Designing a minibinder against a virulence factor domain

The surface covered by the binder ran from a helical patch of the target, across a loop, and onto neighbouring strands. It mixed hydrophobic and aromatic side chains with charged ones. The target was a virulence factor domain-containing protein from Alphaproteobacteria, and the binder was a helical minibinder of 79 residues.

Target sequence: MAKLSVLYWRDIPTLVEGRDKDGVKKVELSKRFSELVDMIAMQKGLVGTDQYLQNWKRKRLPDSDFSASQSVHDLVQEFEERYEKIRNDALTSLE

Starting binder: NDDERRELREILRERLRAQKRFLRAAREVRAARRRQAAGGDSEELRRAERAWLRAAREMASVFLFDDEELREFLRRYRQ

Here is the predicted structure of the unmutated complex.
């Protein structure tokens, strides 16, 4: 049984964490996710503001019956596969 | 137990290091903005802004599992 969390900036995931009896597994998504966050923050003038900082959220996901290591791996792959949709949704929300 | 205390101390050290880096980056953004307003280099400002973004991401990542600690940090930062 693994407890899962994702670190988001707005709706953009950046870090996946899993915890089970064997320990903690953390994986950063590929840098294109944090680059997307940076691009939006710079474009909207959010650098150095409380507004930027307030957008960081950690969301807990439903527990997994798989190990933390396997669950984190699977979730990372799902996010990586969805990068283009995530990017398009984030850019549409700016408008 | 001793292992739990060691783990907690390491978490606190990581948070302190992230806070120091963030506060340094925040000072550099403010300084670069003042220099740009006085006719300074806009590329210096962009470099400072990118460094601030990296430091802010690090802060967010080390405050795991509880949004309340991140909110408390934001309250202190505004002062």
């Amino acid at each position: 049984m693994a407890k899962l969390s994702v670190l988001y900036w707005r709706d953009i995931p950046t870090l996946v964490e899993g915890r089970d009896k064997d320990g903690v597994k953390k994986v950063e998504l590929s840098k294109r996710f944090s680059e997307l966050v940076d691009m939006i923050a710079m474009q909207k003038g959010l650098v150095g503001t409380d507004q930027y900082l307030q957008n960081w959220k950690r969301k807990r996901l439903p527990d997994s019956d798989f190990s933390a290591s396997q669950s984190v791996h699977d979730l990372v792959q799902e996010f990586e596969e969805r990068y283009e949709k995530i990017r398009n949704d984030a850019l549409t929300s700016l408008e | 137990n001793d292992d739990e205390r060691r783990e907690l101390r390491e978490i606190l050290r990581e948070r302190l290091r992230a806070q120091k880096r963030f506060l340094r980056a925040a000072r550099e953004v403010r300084a670069a903005r003042r220099r740009q307003a006085a006719g300074g280099d806009s590329e210096e400002l962009r470099r400072a802004e990118r460094a601030w973004l990296r430091a802010a991401r690090e802060m967010a990542s080390v405050f795991l599992f509880d949004d309340e600690e991140l909110r408390e940090f934001l309250r202190r930062y505004r002062q």

Every structure and binding outcome here was predicted by computation, and none was measured in an experiment.

At the start, the binder's second helix supplied most of the interface. Its Trp52 and Leu53 lay against target Val47 and Tyr52, its Arg57 formed a salt bridge with target Asp38, and its Leu64 and Phe65 reached the strands. Each round mutated the best design so far, called the incumbent.

Round 1 tried W52Y in the second helix, where the tryptophan rested against target Val47, Gly48, Tyr52 and Leu53. The complex bearing W52Y was predicted to be looser than the incumbent's. The tyrosine lost target Leu53 but kept the other partners, and new contacts along the strands did not compensate. Its smaller ring probably covered this patch less well than the indole.

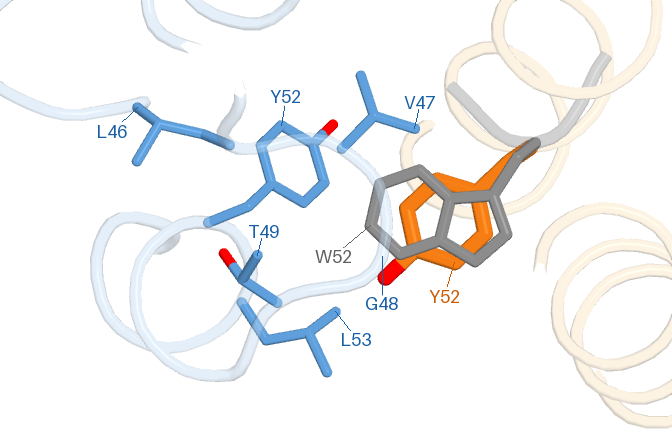
W52Y beside target Val47, Gly48, Tyr52 and Leu53, with the old side chain gray, the new one orange and target residues blue. The close-ups each come from a single predicted structure, whose polar contacts are dashed; the text counts only contacts that most of the models share.

Round 2 tried A56L, one helical turn along, where the alanine faced target Tyr52. With A56L on the binder, predicted binding went far down against the incumbent. The complex could not be modelled reliably, so there were no new contacts to read. Plausibly the helix sat so close to the target's ring that a methyl group fitted and a branched chain did not.

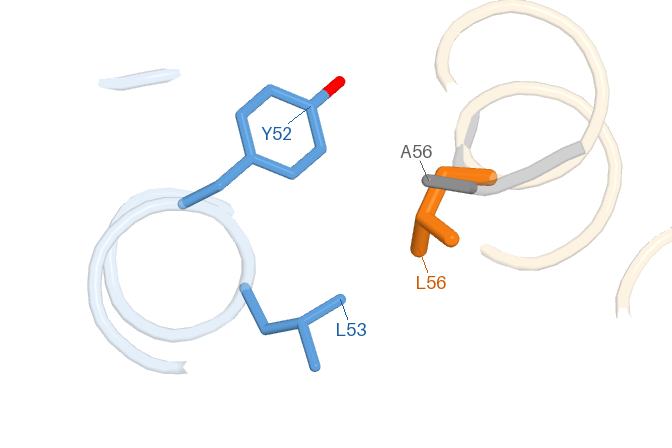
A56L with target Tyr52 and Leu53.

Round 3 tried L53R, at a binder leucine nestled among target Asp38, Met42, Val47 and Tyr52. For L53R, computed binding to the target was much lower. No dependable placement of the binder emerged. Although an aspartate was nearby, the site was mostly nonpolar, and burying a charge there probably cost more than a salt bridge could repay.

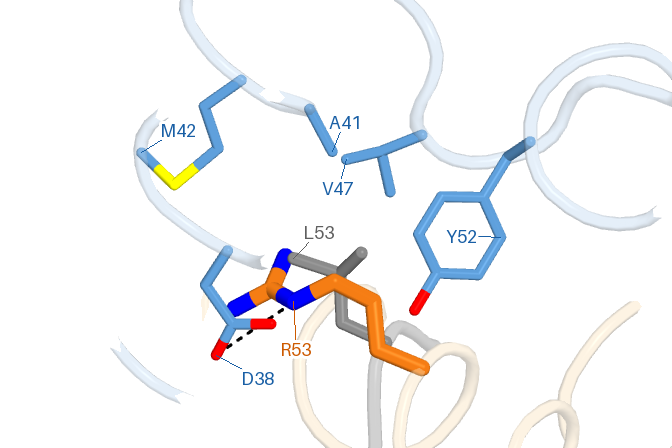
L53R with target Asp38, Ala41, Met42, Val47 and Tyr52.

Round 4 tried R33I in the first helix, where the arginine hydrogen-bonded to the backbone of target Val47. R33I was worth a look, because it impaired predicted binding. Isoleucine made no lasting contact, and binder Arg50 also lost touch with target Met42. The likely cause was that a hydrocarbon side chain could offer the loop no hydrogen bond.

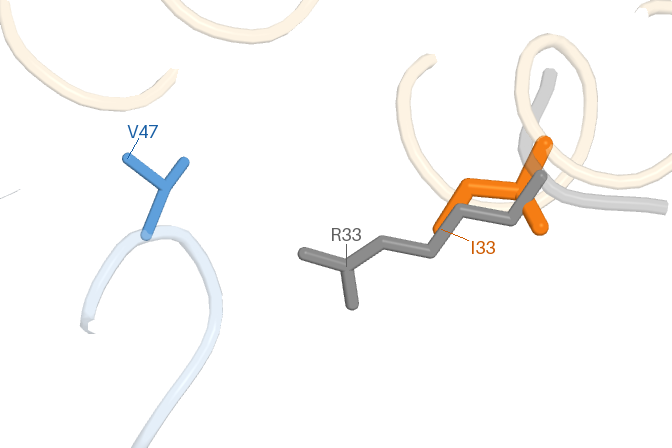
R33I with target Val47.

Round 5 tried L64Y, at a second-helix leucine whose backbone hydrogen-bonded to target Arg58. The modelled complex bearing L64Y was likely no different in strength from the incumbent's. The tyrosine leaned on target Lys26 and hydrogen-bonded to it, while binder Ser61 took up a backbone bond to target Arg58. This looked like an even exchange, and the starting design remained the incumbent.

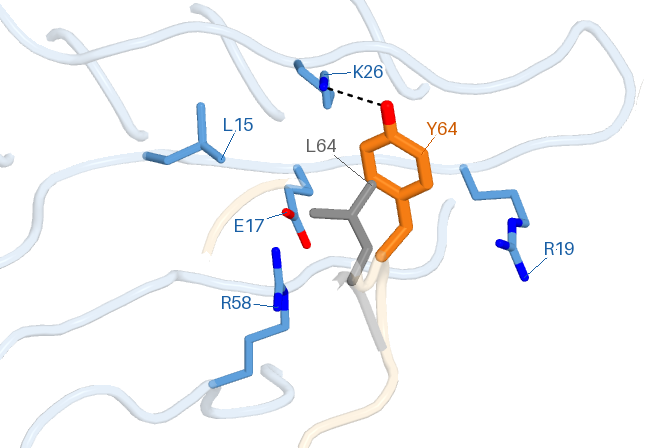
L64Y with target Leu15, Glu17, Arg19, Lys26 and Arg58.

Round 6 combined R50Y and D66K in the second helix. Binder Arg50 lay against target Met42, and binder Asp66 only grazed target Arg58. With this pair on the binder, predicted binding went up, and both mutations were carried forward in a new incumbent. The tyrosine kept the methionine contact, while the lysine found no regular partner. An aromatic ring may have suited the methionine better than a charged side chain did, but the charge reversal at position 66 could also have mattered, and neither mutation was tried alone.

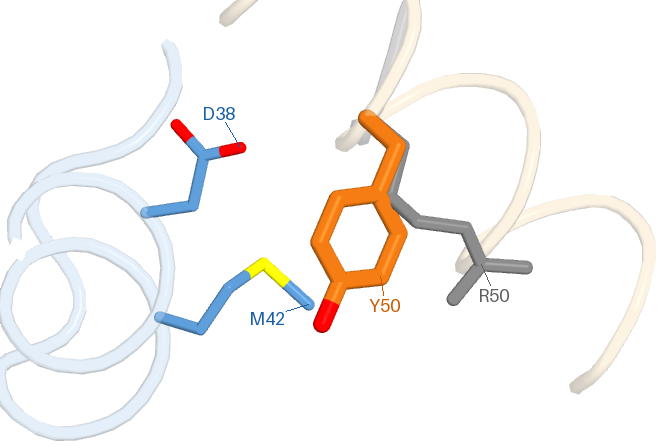
R50Y with target Asp38 and Met42.

Round 7 combined R46K and L74V, toward opposite ends of the second helix. Binder Arg46 just brushed target Met42, and binder Leu74 had no consistent contact in the incumbent. For this pair, computed binding was steady, and neither was kept. The lysine brushed the same methionine and the valine stayed clear, so these conservative changes apparently had little to disturb.

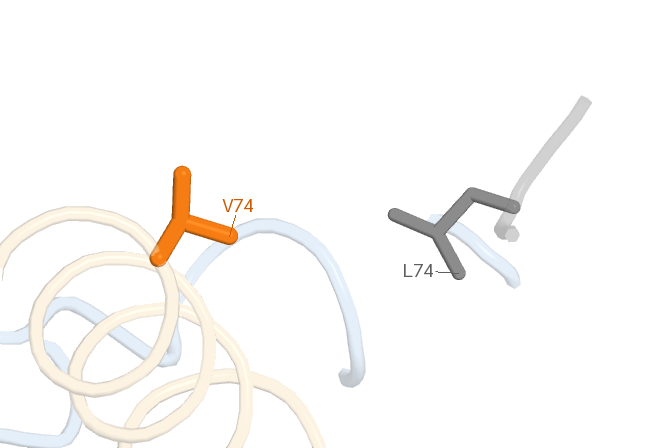
L74V, with the old binder laid onto the new pose and no target residue near enough to draw.

Round 8 combined W52M and L53F. The tryptophan covered target Val47, Gly48, Tyr52 and Leu53, and the binder's leucine met target Asp38, Met42, Val47 and Tyr52. The pair deserved attention because it severely impaired predicted binding. Methionine retained only target Val47 and Tyr52, while phenylalanine added target Ala41 to the leucine's partners, and further contacts appeared elsewhere. Losing the indole, crowding the leucine's site, or both may have spoiled the fit despite those additions.

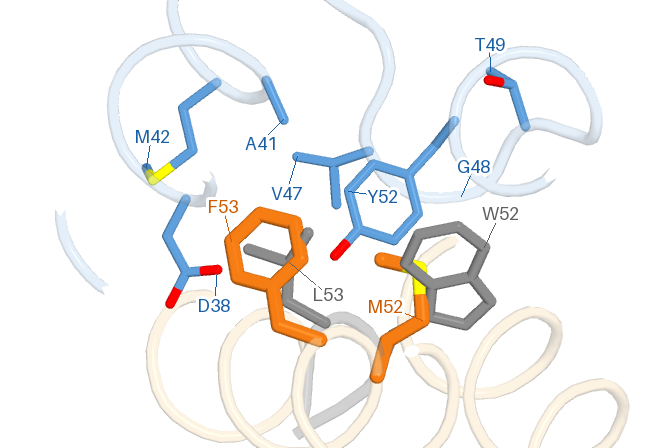
W52M and L53F with target Asp38, Ala41, Met42, Val47, Gly48 and Tyr52.

Round 9 combined E49W and R57W in the second helix. Binder Glu49 touched target Met42 and Val47, while binder Arg57 ran along target Ser34 and Trp56 and paired with target Asp38. The complex bearing both tryptophans was predicted to be looser than the incumbent's. Binder Trp49 kept the glutamate's partners, whereas binder Trp57 met target Leu15, Glu28 and Trp56 and hydrogen-bonded to target Thr14. The salt bridge to target Asp38 was gone, as was binder Arg33's bond to the loop. These losses may have outweighed the gains, including a new salt bridge from binder Arg54 to target Glu28, though neither mutation could be blamed separately.

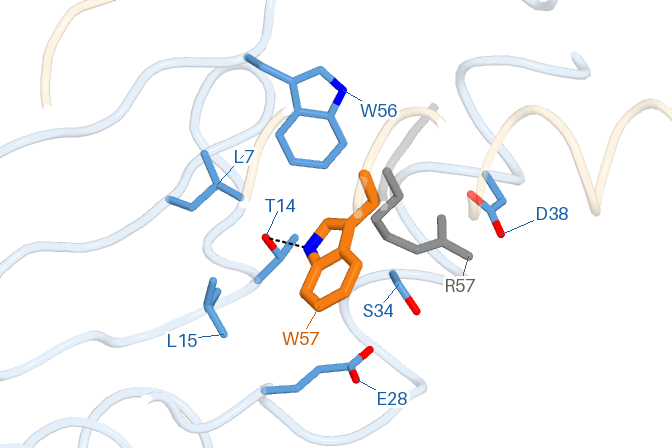
R57W with target Thr14, Leu15, Glu28, Ser34, Asp38 and Trp56.

Round 10 tried W52S, replacing the indole that spanned target Val47, Gly48, Tyr52 and Leu53. With W52S on the binder, predicted binding went down against the incumbent. Serine scarcely reached target Val47, although binder Leu53 gained a contact with target Ala41 and a backbone hydrogen bond to target Tyr52. A small polar group presumably left much of the hydrophobic patch uncovered.

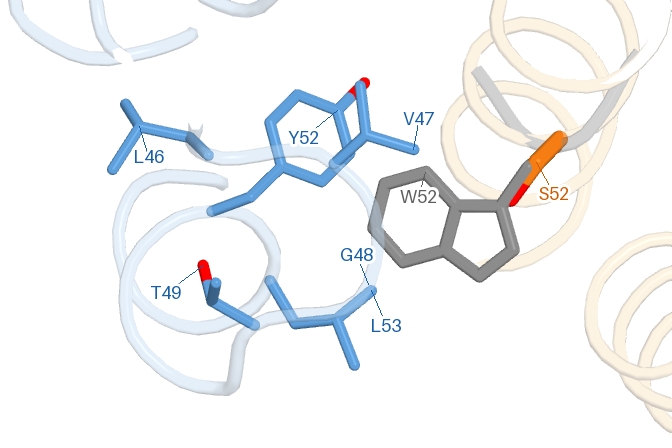
W52S with target Val47, Gly48, Tyr52 and Leu53.

Round 11 tried R33E, at the first-helix arginine bonded to the backbone of target Val47. For R33E, modelled binding was lower. The glutamate made no stable contact with the target. Like isoleucine, it could not donate a hydrogen bond to a backbone carbonyl, which suggested a common cause for the two results.

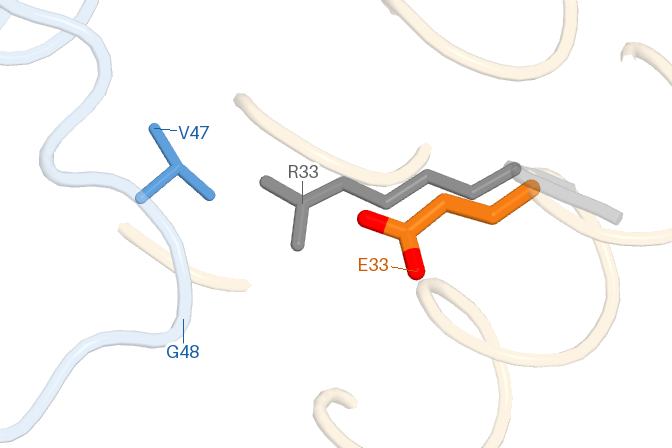
R33E with target Val47 and Gly48.

Round 12 tried L70Y, at a second-helix leucine with no regular partner on the target. L70Y was worth examining, because it did not move predicted binding. The tyrosine did reach target Trp56 and hydrogen-bonded to the backbone of target Leu53, but it was not kept. Perhaps these contacts only repaid the cost of immobilising the side chain and stripping water from its hydroxyl.

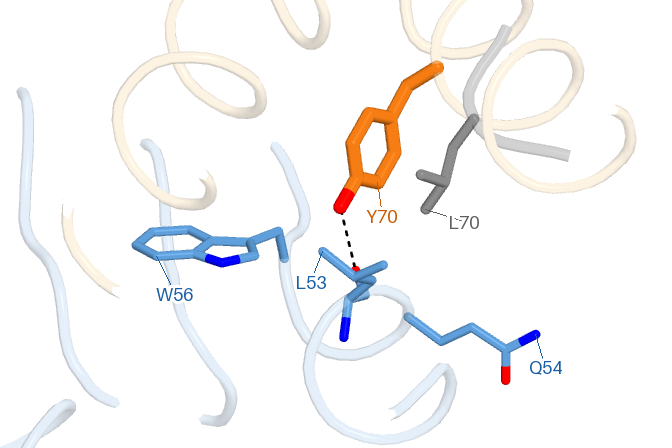
L70Y with target Leu53, Gln54 and Trp56.

Round 13 combined W52H and F65W. Binder Trp52 sat on target Val47, Gly48, Tyr52 and Leu53, and binder Phe65 lay against target Arg58. The complex bearing both was expected to be far looser than the incumbent's. Its modelled arrangement was too uncertain to interpret. Histidine, smaller and more polar than tryptophan, fitted the pattern of losses at position 52, but the bulkier ring at position 65 might have contributed.

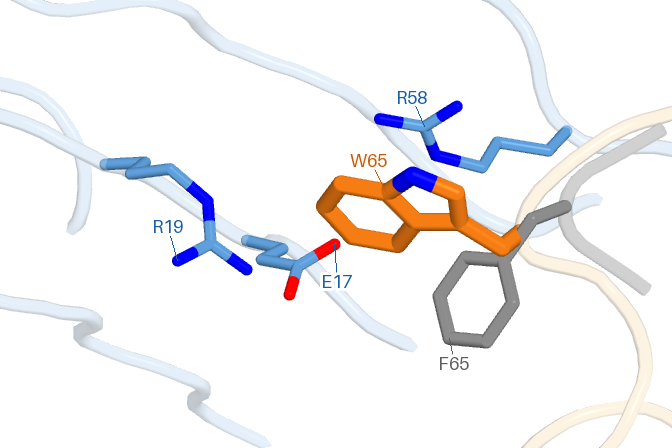
F65W with target Glu17, Arg19 and Arg58.

Round 14 tried A60M, midway along the second helix, where the alanine touched target Trp56. With A60M on the binder, predicted binding went up, and the mutation joined R50Y and D66K in a new incumbent. Methionine reached both Trp56 and Leu53 of the target, the latter slipping away from binder Trp52. Binder Leu53 gained target Ala41 and binder Phe65 gained target Ser5, although binder Arg71 came near the like charge of target Arg58. The long, flexible, nonpolar side chain probably filled space that alanine had left empty.

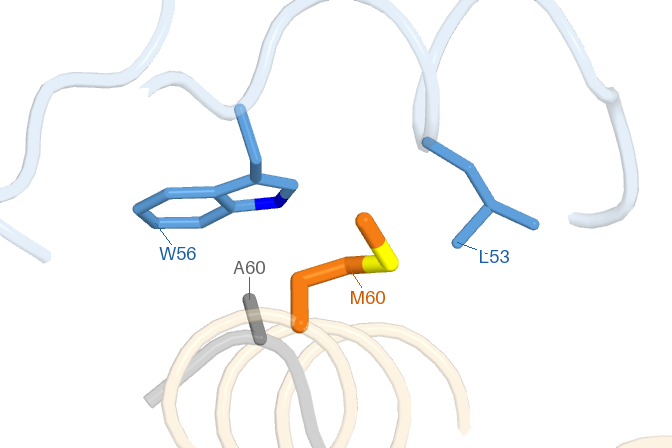
A60M with target Leu53 and Trp56.

Round 15 combined R24A and F65P. Binder Arg24, in the first helix, had no lasting contact, whereas binder Phe65 now spread across target Ser5, Leu7, Leu15, Glu17, Lys26 and Arg58. For this pair, computed binding was lower. The alanine stayed off the target, the proline met only target Arg58, and binder Leu64 lost target Trp56 and Lys57. Removal of the ring seemed the likelier cause, though this round alone could not separate the mutations.

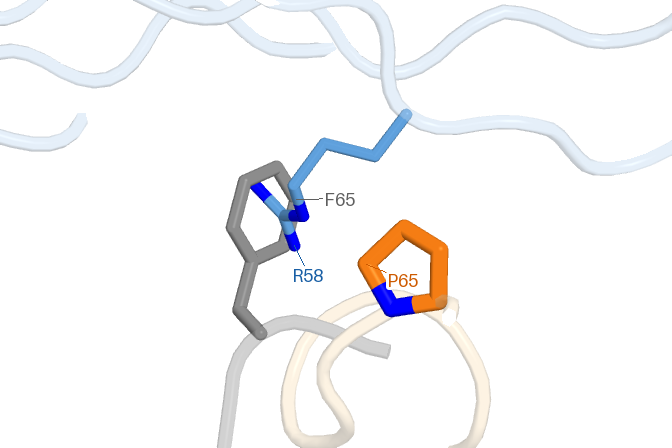
F65P with target Arg58, the old binder laid onto the new pose.

Round 16 combined E49Q and F65P. The glutamate touched target Met42 and Val47, and the phenylalanine covered the target's strands. The pair merited a look because it impaired predicted binding. Glutamine preserved both of the glutamate's contacts, but proline had no dependable partner, and binder Ala56 and Glu68 lost target Tyr52 and Arg58 respectively. Suspicion again fell on position 65, without clearing E49Q.

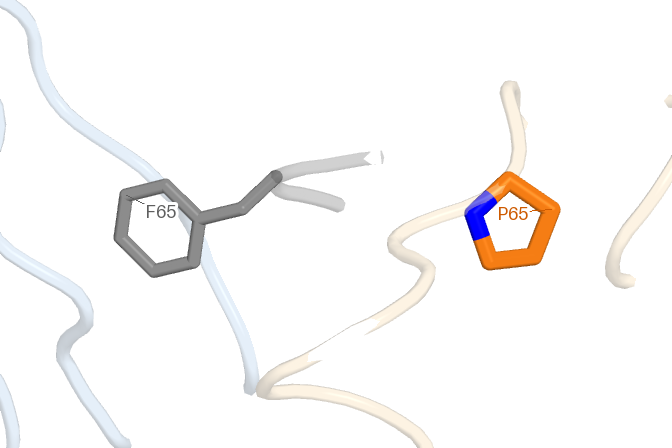
F65P, with the old binder laid onto the new pose and no target residue within drawing range.

Round 17 tried F65P alone, removing the ring that lay over target Leu7, Leu15 and their strand neighbours. The complex bearing F65P was predicted to be looser than the incumbent's. Proline held no persistent contact, and binder Glu69 lost its salt bridge with target Arg19. This mutation was therefore sufficient for a predicted loss. Proline probably both uncovered the strands and, lacking a backbone amide hydrogen, disturbed the helix around it.

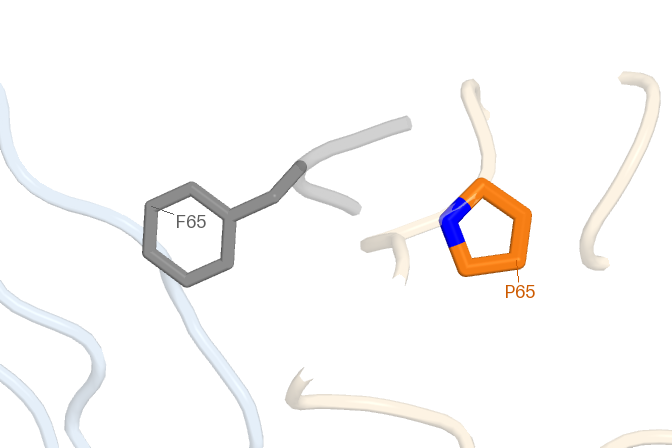
F65P, with the old binder overlaid on the new pose and no target residue close enough to show.

Round 18 tried R5P near the start of the first helix, where the arginine did not regularly engage the target. With R5P on the binder, predicted binding was flat, and the incumbent stayed. The proline also lay off the interface, and binder Glu69 merely lost some packing against target Arg19. Proline was presumably tolerated here because it sat near a helix end, away from the binding surface.

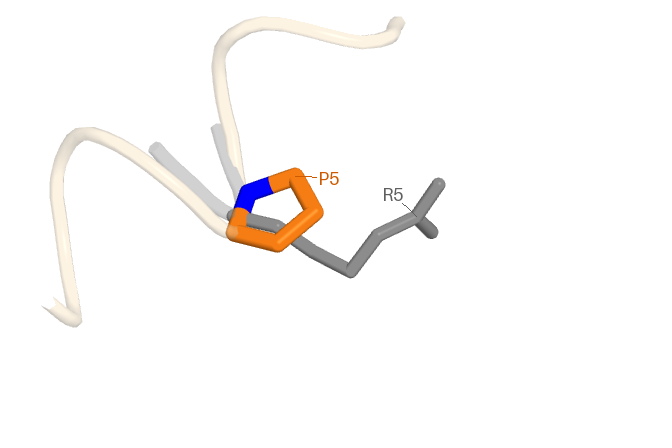
R5P, with no target residue near enough to draw.

Round 19 combined L16A and F65P. Binder Leu16, in the first helix, made no consistent target contact, while binder Phe65 occupied its site on the strands. For this pair, modelled binding was lower. The alanine remained off the target, the proline touched target Lys57 and Arg58, and binder Leu64 lost target Trp56 and Lys57. The outcome resembled that of F65P alone, so no effect of L16A was needed to explain it.

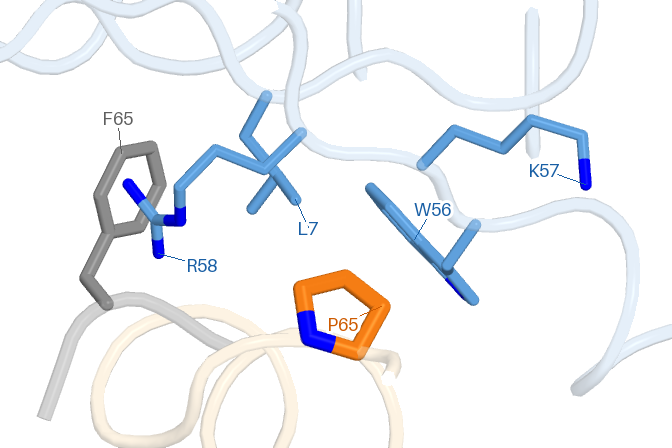
F65P with target Leu7, Trp56, Lys57 and Arg58, the old binder laid onto the new pose.

The best design overall was the incumbent from round 14, carrying R50Y, A60M and D66K. It was predicted to bind far better than the starting design, and its interface was modelled with confidence.

Final binder: NDDERRELREILRERLRAQKRFLRAAREVRAARRRQAAGGDSEELRRAEYAWLRAAREMMSVFLFKDEELREFLRRYRQ

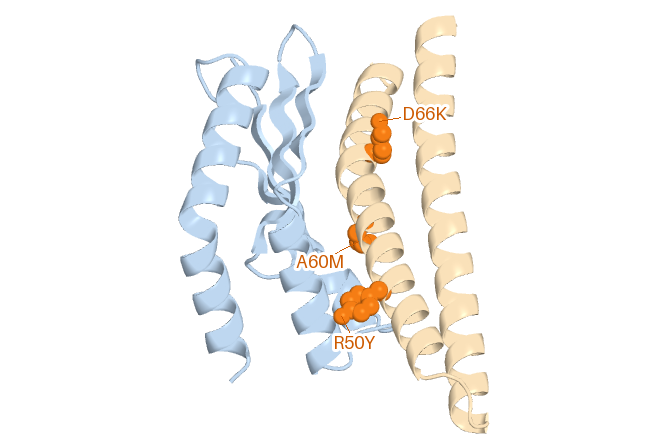
The whole final complex, with the target pale blue, the binder pale orange and the side chains that differ from the start as orange spheres.

The predictions favored a closely fitted hydrophobic face on the binder's second helix: tryptophan at position 52 over target Val47, Gly48 and Tyr52, leucine at 53 beside target Met42, and a small alanine at 56 against target Tyr52. Position 60 had room for more, and methionine there reached target Leu53 and Trp56. Phenylalanine at 65 covered the strands. Tyrosine at 50, against target Asp38 and Met42, was favored together with lysine at 66, their separate shares unknown. Around this face, the predictions favored keeping binder Arg33 as a hydrogen-bond donor to the loop and, less certainly, binder Arg57 as the partner of target Asp38.

They disfavored smaller side chains at binder position 52, a buried charge at 53, added bulk at 56 and proline at 65. Tyrosines at 64 and 70 made new contacts without any predicted gain, so a good fit at the centre of the interface appeared to matter more than extra contacts at its edge.